# Side-chain replacements in a minibinder against a LAGLIDADG endonuclease

The binder covered a largely hydrophobic surface of helices, strands and loops, bordered by charged side chains, on a LAGLIDADG endonuclease from leotiomyceta. The target sequence may represent one domain of that protein.

Target sequence: MAGFVTGEGCFFVKTSKSKTHKLGISVTLNFIIVQNIRDAFLMESFVDFIGCGSFSIAEKSGIARFTVSNFSKIVDVIIPIFEEYPVLGEKAKDFKDFKEVSVLIKSKAHLNSEGLNKILLIKSNMNFKREL

The starting minibinder had 67 residues and met this surface mainly through two helices.

Starting sequence: SERERRLEIAEKLFEEASESFRAFLKERKRERRRSGGKRSFSKEDQAEFKAHFATFFNAISLAKELQ

A model of the two together, with the target as the first chain:
């Protein structure tokens, strides 16, 4: 079989303990593409062209990773790409949830208990059968 | 099986998407070299990159769903 697809693209809601946040939890959005190191040249170009994100290689695993975690770039660059060129398949549901969380963060709803709990519920239902 | 057939199709579509994307970037690199490194991306280049990027993402994702 010519070529082997071993990667995944994901929309993630991450939560972390944080002493600098009122509720003790910080919320971030991550967009991640993981693929075989064969595609490292292609994926490294994403940083320059998109104007954001980071690129790394895990040589031991043979994996290339492109990550965007900056909130303004998620909202202004990543989400608009997929609003114009829709996400297909099962990940379309994750993209919808990812956008909903972005709206909650933009309105600062995540800084109160009700909004944070809503985000945590959305997160709990995302990426149910997918792992990175 | 039908699942195996769909996976073969998805992997072929990924290879075609990856090759097309690489060709686009190679041409941009060639054009940049001719301009001495001064060429900026046009609005059309930006749109074409976004289409390739989304296609690449979807090809990876759909192949993963079938594995």
């Amino acid at each position: 079989m010519a070529g082997f697809v071993t990667g995944e693209g994901c929309f993630f809601v991450k939560t972390s303990k944080s002493k600098t946040h009122k509720l003790g939890i910080s919320v971030t959005l991550n967009f991640i593409i993981v693929q075989n190191i064969r595609d490292a040249f292609l994926m490294e170009s994403f940083v320059d062209f998109i104007g954001c994100g980071s690129f790394s290689i895990a040589e031991k695993s043979g994996i290339a990773r492109f990550t965007v975690s900056n909130f303004s770039k998620i909202v202004d660059v990543i989400i608009p790409i997929f609003e114009e060129y829709p996400v297909l398949g099962e990940k379309a549901k994750d993209f919808k949830d990812f956008k909903e969380v972005s709206v909650l963060i933009k309105s600062k709803a995540h800084l109160n208990s009700e909004g944070l709990n809503k985000i945590l519920l959305i997160k709990s239902n995302m990426n149910f059968k997918r792992e990175l | 099986s039908e699942r195996e057939r769909r996976l073969e199709i998805a992997e072929k579509l990924f290879e075609e998407a990856s090759e097309s994307f690489r060709a686009f970037l190679k041409e941009r690199k060639r054009e940049r070299r001719r301009s001495g490194g001064k060429r900026s991306f046009s609005k059309e280049d930006q749109a074409e990159f976004k289409a390739h990027f989304a296609t690449f993402f979807n090809a990876i994702s759909l192949a993963k769903e079938l594995q």

None of these binders was made or assayed, and all structures and binding effects were computed. At each step, a script introduced replacements into the best design so far, called the parent.

## 1. F21W and Q46K

Under the F21W and Q46K replacements, interaction with the target was predicted to be disfavoured, and the parent was kept. On helix 1, Trp21 retained the phenylalanine's contacts with target Leu42 and Phe46 and added a hydrogen bond to Ser45. On helix 2, Lys46 lost a marginal contact with target Phe49, and binder Phe56 lost target Leu42. The larger indole may have disturbed neighbouring packing, although its effect was not isolated.

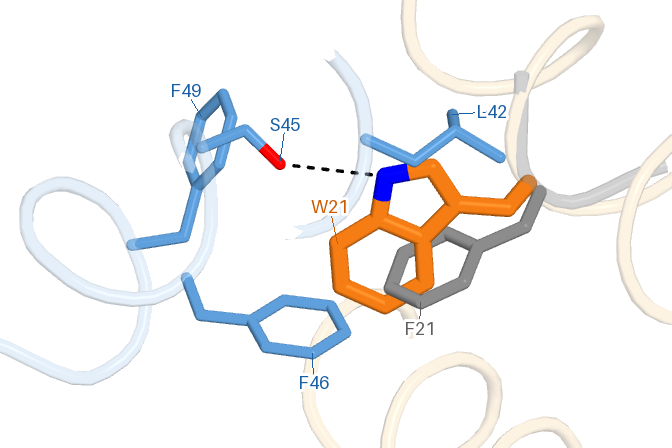
F21W beside target Leu42, Ser45, Phe46 and Phe49, with the old side chain gray, the new one orange and target residues blue. Here and below, any dashes link polar atoms that lie close in one sampled model; some don't hold up in repeat predictions, and the text doesn't count them.

## 2. Q46L and K50A

The modelled complex suggested that Q46L with K50A left binding about unchanged, so neither was adopted. On helix 2, Leu46 only grazed target Phe49, as glutamine had. Ala50 still lay against target Ile81 and Tyr85, suggesting that these contacts did not require lysine's length or charge.

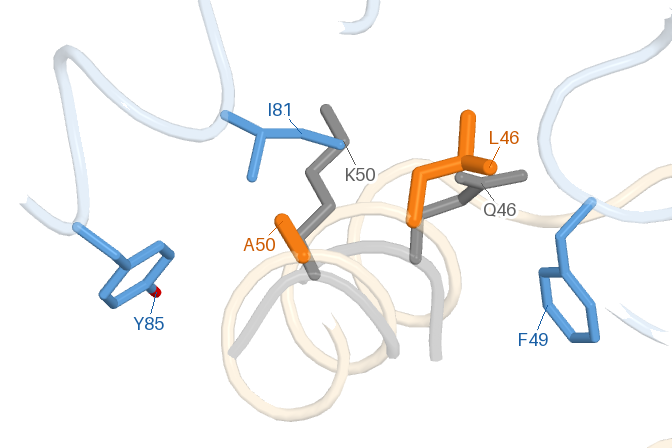
K50A and Q46L with target Phe49, Ile81 and Tyr85.

## 3. F53W and N58I

Upon the F53W and N58I replacements, the complex was predicted to form far less readily, and both were discarded. Phe53, on helix 2, had occupied a pocket of target Phe31, Ile33, Phe46, Ile50, Phe66, Ile81 and Phe82; tryptophan kept all but Phe66. Ile58 still touched target Leu88 but lost Val87 and the asparagine's hydrogen bonds to the Pro86 and Leu88 backbone. Pocket crowding, unpaired backbone groups or both could have been responsible.

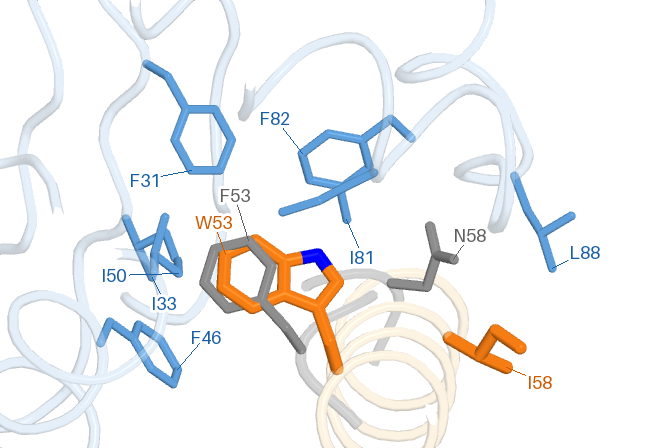
F53W and N58I with target Phe31, Ile33, Phe46, Ile50, Ile81, Phe82 and Leu88.

## 4. E11Q and E65Q

In the E11Q and E65Q variant, predicted binding was about as strong as in the parent, which was retained. Gln11, on helix 1, kept its contact with target Val5, bonded to that residue's backbone and reached Phe4. Gln65, on helix 2, removed a negative charge near target Glu90 but gave up a hydrogen bond to its backbone and contact with Gly89. These gains and losses may have cancelled.

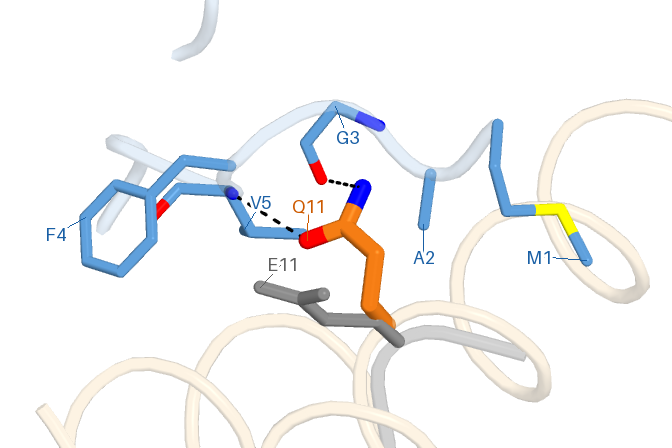
E11Q beside target Met1 through Val5.

## 5. A63L and E65D

Following A63L and E65D, the complex showed essentially unchanged computed binding, and the parent stood. Near the end of helix 2, Leu63 lost the alanine's contact with target Val5. Asp65 preserved both the backbone hydrogen bond and the like-charge pairing with target Glu90, though it no longer reached Gly89. The lost contacts appeared to matter little.

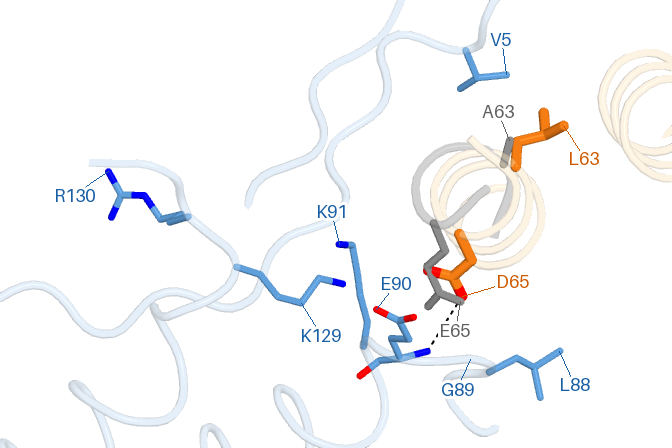
E65D and A63L with target Val5, Leu88 through Lys91, Lys129 and Arg130.

## 6. F21W and F41Y

With F21W and F41Y, the modelled interaction was disfavoured, and the pair was dropped. Trp21 again added a hydrogen bond to target Ser45, while Tyr41, in the binder's loop, rested on target Phe49 as phenylalanine had. Elsewhere, binder Arg22 lost its salt bridge with target Asp39, and binder Phe14 left target Val5. Those losses may have outweighed the new bond.

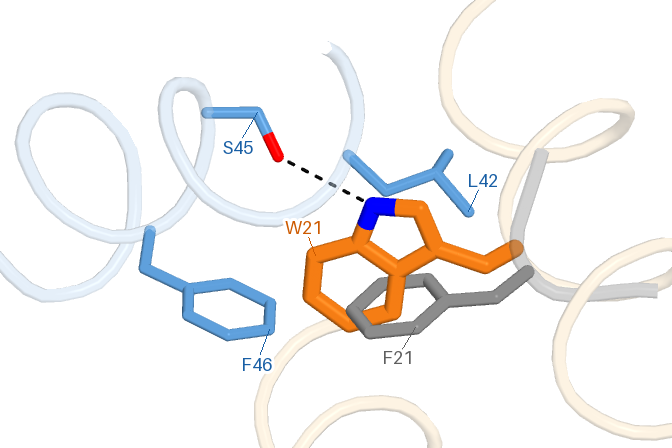
F21W with target Leu42, Ser45 and Phe46.

## 7. E11R and F57L

Modelling indicated that E11R with F57L did not appreciably change binding, and neither was carried forward. Arg11 touched target Phe4 in place of Val5. On helix 2, Leu57 kept target Phe31, Ile33 and Phe82 but gave up the ring's contacts with Gly9, Phe11, Val87 and Lys91. The remaining hydrophobic packing may have sufficed, or new contacts, including binder Leu25 on target Phe41 and Ser45, may have compensated.

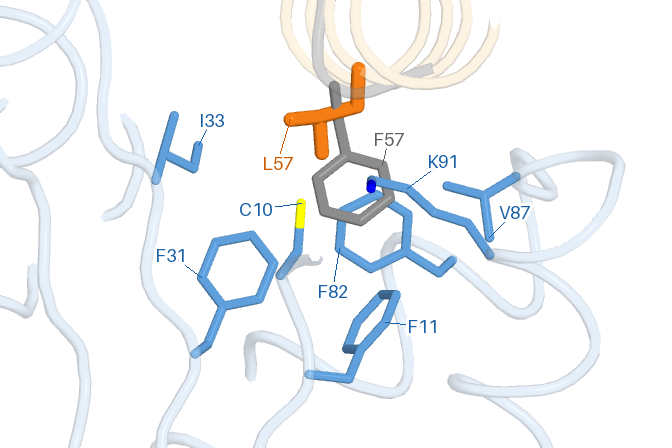
F57L among target Cys10, Phe11, Phe31, Ile33, Phe82, Val87 and Lys91.

## 8. D45H and A54R

After D45H and A54R, the complex was expected to form less readily, so the parent remained. On helix 2, His45 lost a glancing contact with target Phe49. Arg54 kept the alanine's contacts with target Phe82 and Tyr85 and bonded to the Pro86 backbone, but binder Asn58 and Leu62 lost their packing on target Val87 and Leu88, respectively. A long, charged side chain may have fitted poorly against this aromatic patch, though either replacement could have contributed.

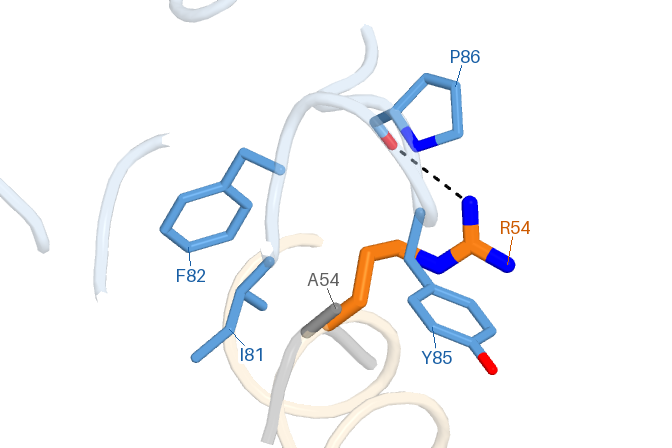
A54R with target Ile81, Phe82, Tyr85 and Pro86.

## 9. K29Y and I60L

In the K29Y and I60L variant, predicted binding was stronger than in the parent, and this design became the new parent. Lys29, on helix 1, had only brushed target Phe41, whereas tyrosine lay against target Phe41 and Ser45 and hydrogen-bonded to Asp48. Binder Leu25 also gained target Ser45. On helix 2, Leu60 kept target Gly7 and Glu8 but lost Gln35 in this model. Tyrosine's ring and hydroxyl plausibly suited a patch that was both aromatic and polar, but the two replacements were never separated.

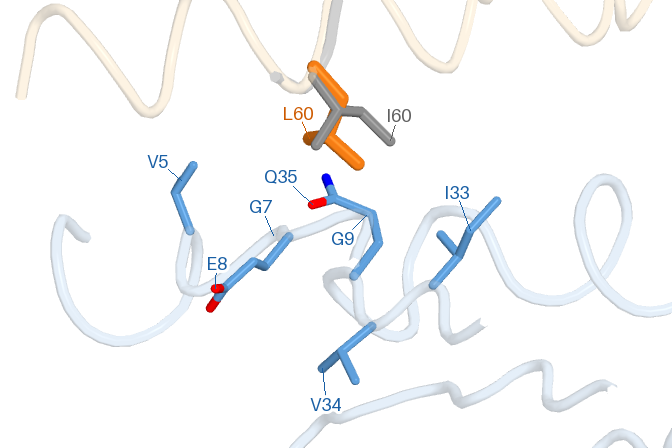
I60L with target Val5, Gly7 through Gly9 and Ile33 through Gln35.

## 10. R28D and A51G

Following R28D and A51G, the complex showed impaired predicted binding, and both were rejected. Arg28, on helix 1, had rested on target Phe49, whereas the shorter aspartate made no lasting contact. Gly51, on helix 2, kept only a trace of the alanine's contact with target Tyr85. Both replacements removed packing surface, and both introduced residues that generally stabilize helices less well.

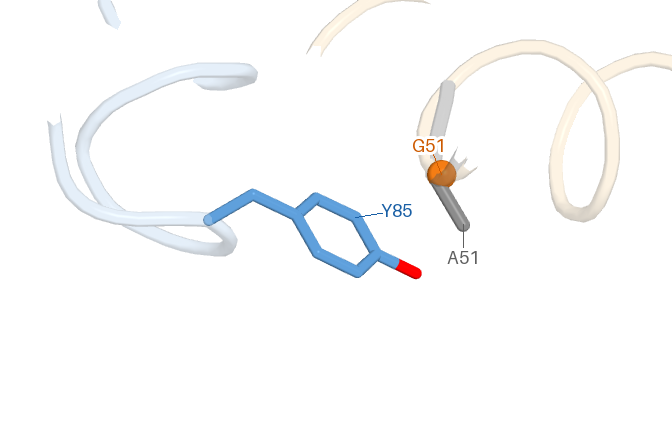
A51G beside target Tyr85.

## 11. K50F and E65H

The modelled complex suggested that K50F with E65H made little difference to binding, and the parent was kept. Phe50 added target Ile50 to the lysine's contacts with Ile81 and Tyr85. His65 removed the like charge near target Glu90 but lost the backbone hydrogen bond, and binder Glu15 lost its salt bridge with target Arg38. The lost polar contacts may have offset the extra packing.

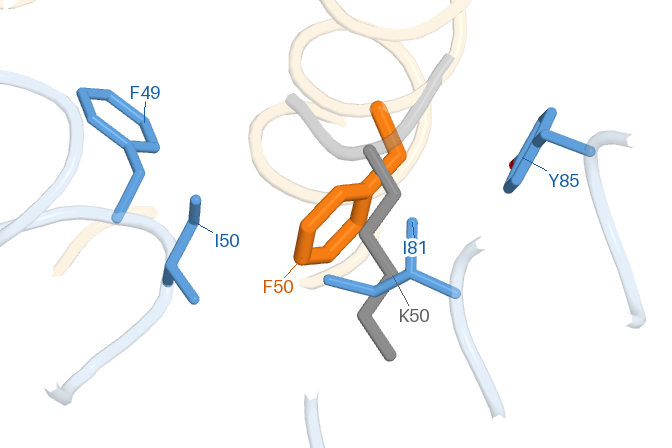
K50F with target Phe49, Ile50, Ile81 and Tyr85.

## 12. F41Y and E65D

Under F41Y and E65D, the computed interaction was disfavoured, and neither was retained. Tyr41 stayed on target Phe49, and Asp65 kept the bond to the target Glu90 backbone. Binder Tyr29, however, lost target Ser45 and its hydrogen bond to Asp48. Because E65D had been tolerated in step 5, the loop replacement was the likelier cause, although the parent and partner replacement differed.

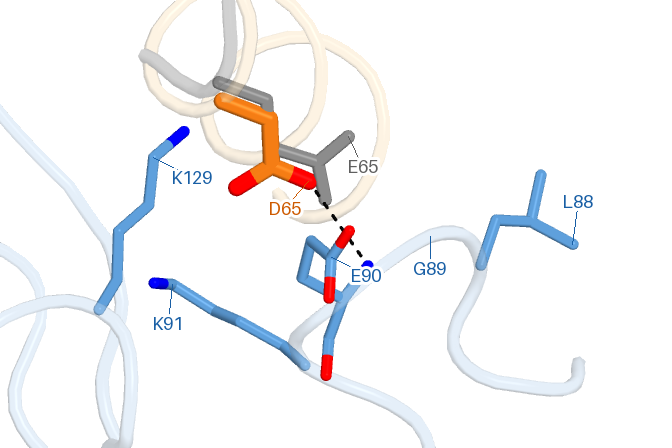
E65D beside target Leu88 through Lys91 and Lys129.

## 13. F21M and K50R

Upon introduction of F21M and K50R, the complex was predicted to form about as readily, and the parent stood. Met21 kept target Phe46 but lost Leu42, which binder Arg22 now touched. Arg50 kept target Ile81 but lost Tyr85. Flexible, hydrophobic methionine appeared to be an adequate substitute for the ring.

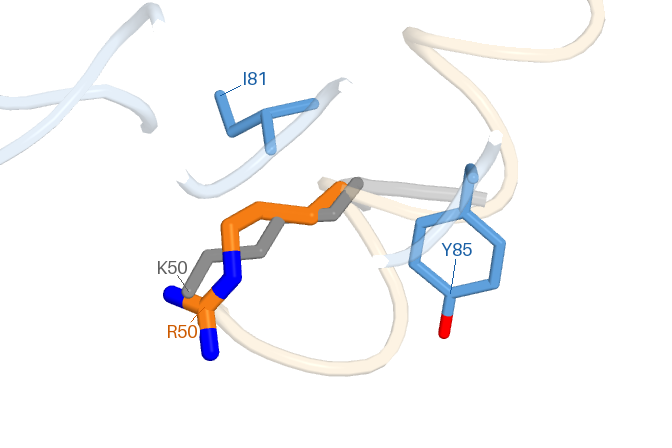
K50R with target Ile81 and Tyr85.

## 14. F21W and L25W

In the F21W and L25W variant, modelled binding was weaker than in the parent, and the variant was set aside. Trp21 kept target Leu42 but exchanged Phe46 for Phe41 and Ser45. Trp25, one turn along helix 1, kept target Phe49 but lost Leu42 and Ser45. The salt bridges to target Arg38 and Asp39 disappeared, while binder Arg33 gained one with target Glu44, suggesting that the two indoles shifted the helix.

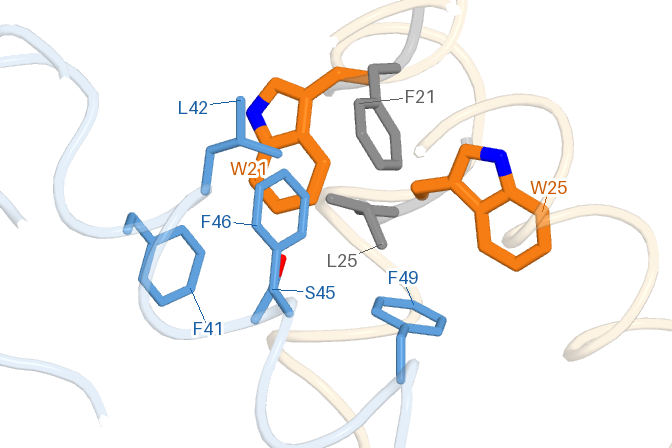
F21W and L25W with target Phe41, Leu42, Ser45, Phe46 and Phe49.

## 15. A59L and S61N

Following A59L and S61N, the complex showed improved predicted binding, and both helix 2 replacements entered the parent. Asn61 kept the serine's contact with target Lys91 and also reached Gly9, hydrogen-bonding to its backbone, while binder Phe57 lost target Lys91. Neither alanine nor leucine at position 59 touched the target consistently. The new hydrogen bond offered a plausible explanation, but an indirect contribution from Leu59 could not be excluded.

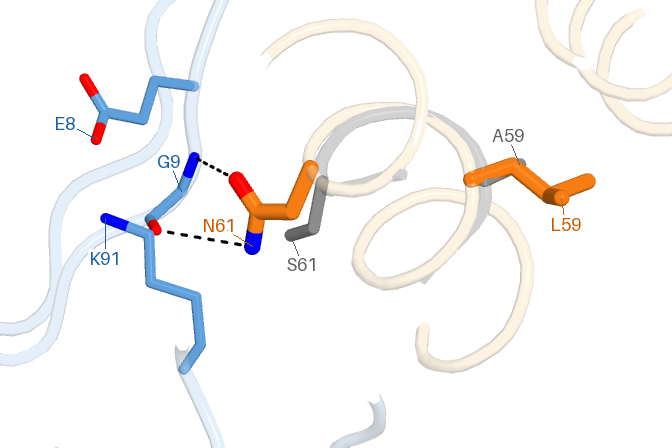
S61N and A59L with target Glu8, Gly9 and Lys91.

## 16. F14W and F49R

Under F14W and F49R, interaction was predicted to be strongly disfavoured, and both were discarded. On helix 1, Trp14 touched target Gln35 in place of Val5. Binder Phe49, on helix 2, had nestled against target Phe46, Phe49 and Ile50; arginine kept only target Phe49, adding a bond to its backbone. Placing a charge in this hydrophobic cluster was probably costly, although Trp14 may have shared responsibility.

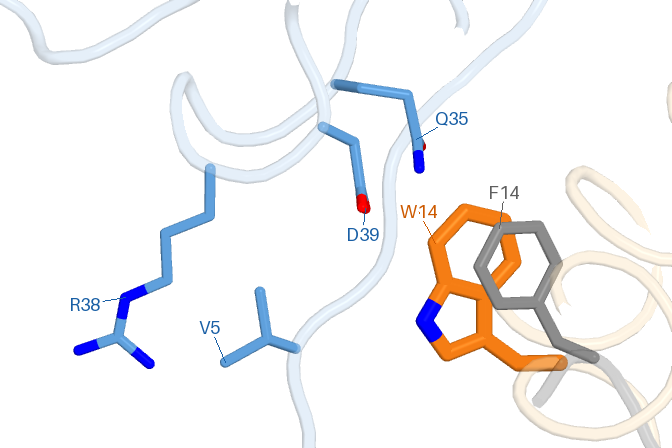
F14W with target Val5, Gln35, Arg38 and Asp39.

## 17. A47W and F49K

The modelled complex suggested that A47W with F49K greatly loosened binding, and the parent was retained. On helix 2, Trp47 turned a faint contact with target Tyr85 into packing and a hydrogen bond. Lys49, like arginine before it, bonded to the backbone of target Phe49 but lost Phe46 and Ile50. Two large setbacks with different partner replacements implicated the loss of binder Phe49, without isolating it.

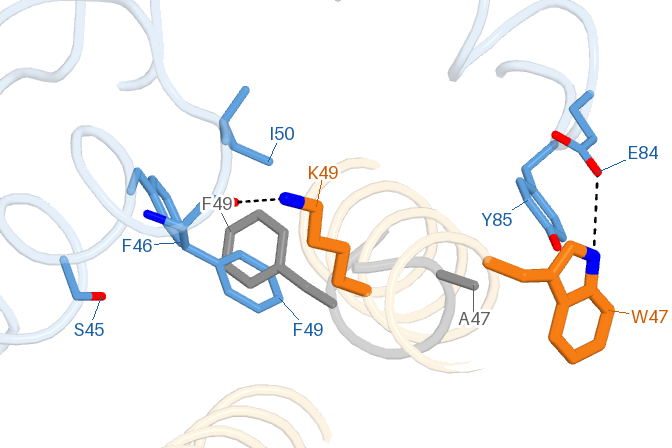
F49K and A47W with target Ser45, Phe46, Phe49, Ile50, Glu84 and Tyr85.

## 18. E11R and Q46L

After E11R and Q46L, the complex was expected to form about as readily, and neither was adopted. Arg11 gave up target Val5 and only skimmed Met1 and Phe4, while Leu46 remained at the fringe of target Phe49. Together with steps 2, 4 and 7, this suggested that both positions were peripheral.

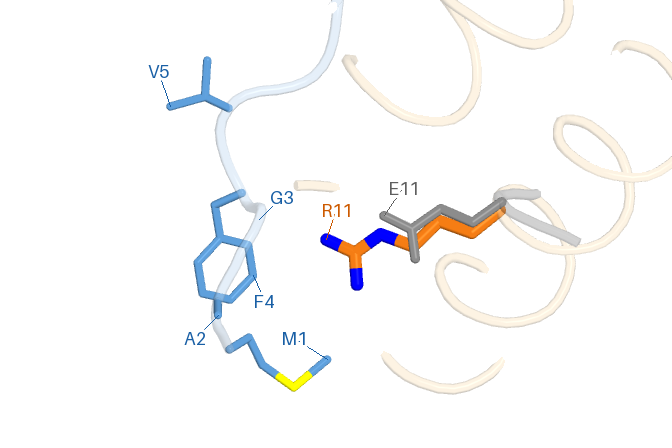
E11R beside target Met1 through Val5.

## 19. Q46D and A63P

In the Q46D and A63P variant, computed binding was weaker than in the parent, which was kept. Asp46 lost the slight contact with target Phe49, and Pro63 lost target Val5. Binder Gln67 also lost its hydrogen bond to the Val5 backbone, and binder Asn61 its packing against target Gly9. Proline lacks a backbone amide hydrogen and may have distorted the end of helix 2, though Asp46 could also have contributed.

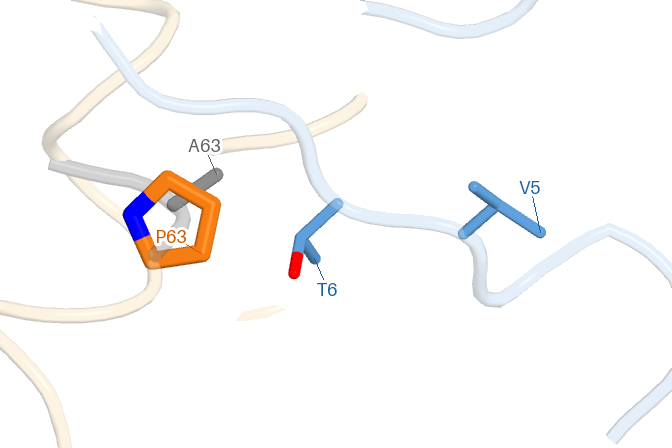
A63P with target Val5 and Thr6.

## The final design and the target's preferences

The best design came from step 15 and carried K29Y, A59L, I60L and S61N. It was predicted to bind better than the starting design, with a confidently modelled interface.

Final sequence: SERERRLEIAEKLFEEASESFRAFLKERYRERRRSGGKRSFSKEDQAEFKAHFATFFNLLNLAKELQ

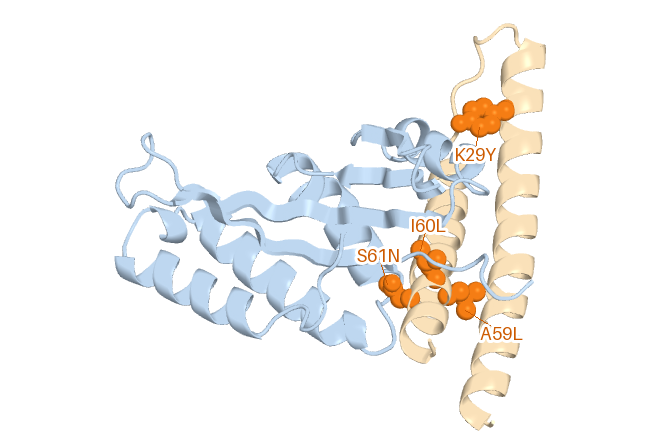
The whole final complex, with the target pale blue, the binder pale orange and side chains that differ from the start as orange spheres.

The predictions favoured a hydrophobic face on helix 2, with binder Phe49, Phe53, Phe56 and Phe57 covering the surface around target Phe31, Ile33, Phe46 and Phe82. Binder Phe21 extended this face from helix 1. In paired replacements, methionine was tolerated at 21 and leucine at 57, while positions 11, 50 and 65 accepted varied side chains.

Around that core, the favoured design used Asn58 and Asn61 to hydrogen-bond to the target backbone, Tyr29 to reach target Asp48, and Leu60 to cover target Gly7, Glu8 and, in the final model, Gln35. It kept small alanines at 51 and 54 against target Tyr85, Arg28 on target Phe49, and salt bridges from Glu15 and Arg22 to target Arg38 and Asp39.

Because all replacements came in pairs, individual liabilities remained inferences. The predictions weighed most heavily against a positive charge at binder position 49 and against Trp53 combined with Ile58. They also disfavoured designs carrying Trp21, Tyr41, Arg54, Asp28 with Gly51, or Pro63. Overall, they favoured adding hydrogen bonds at the rim while preserving the existing hydrophobic fit.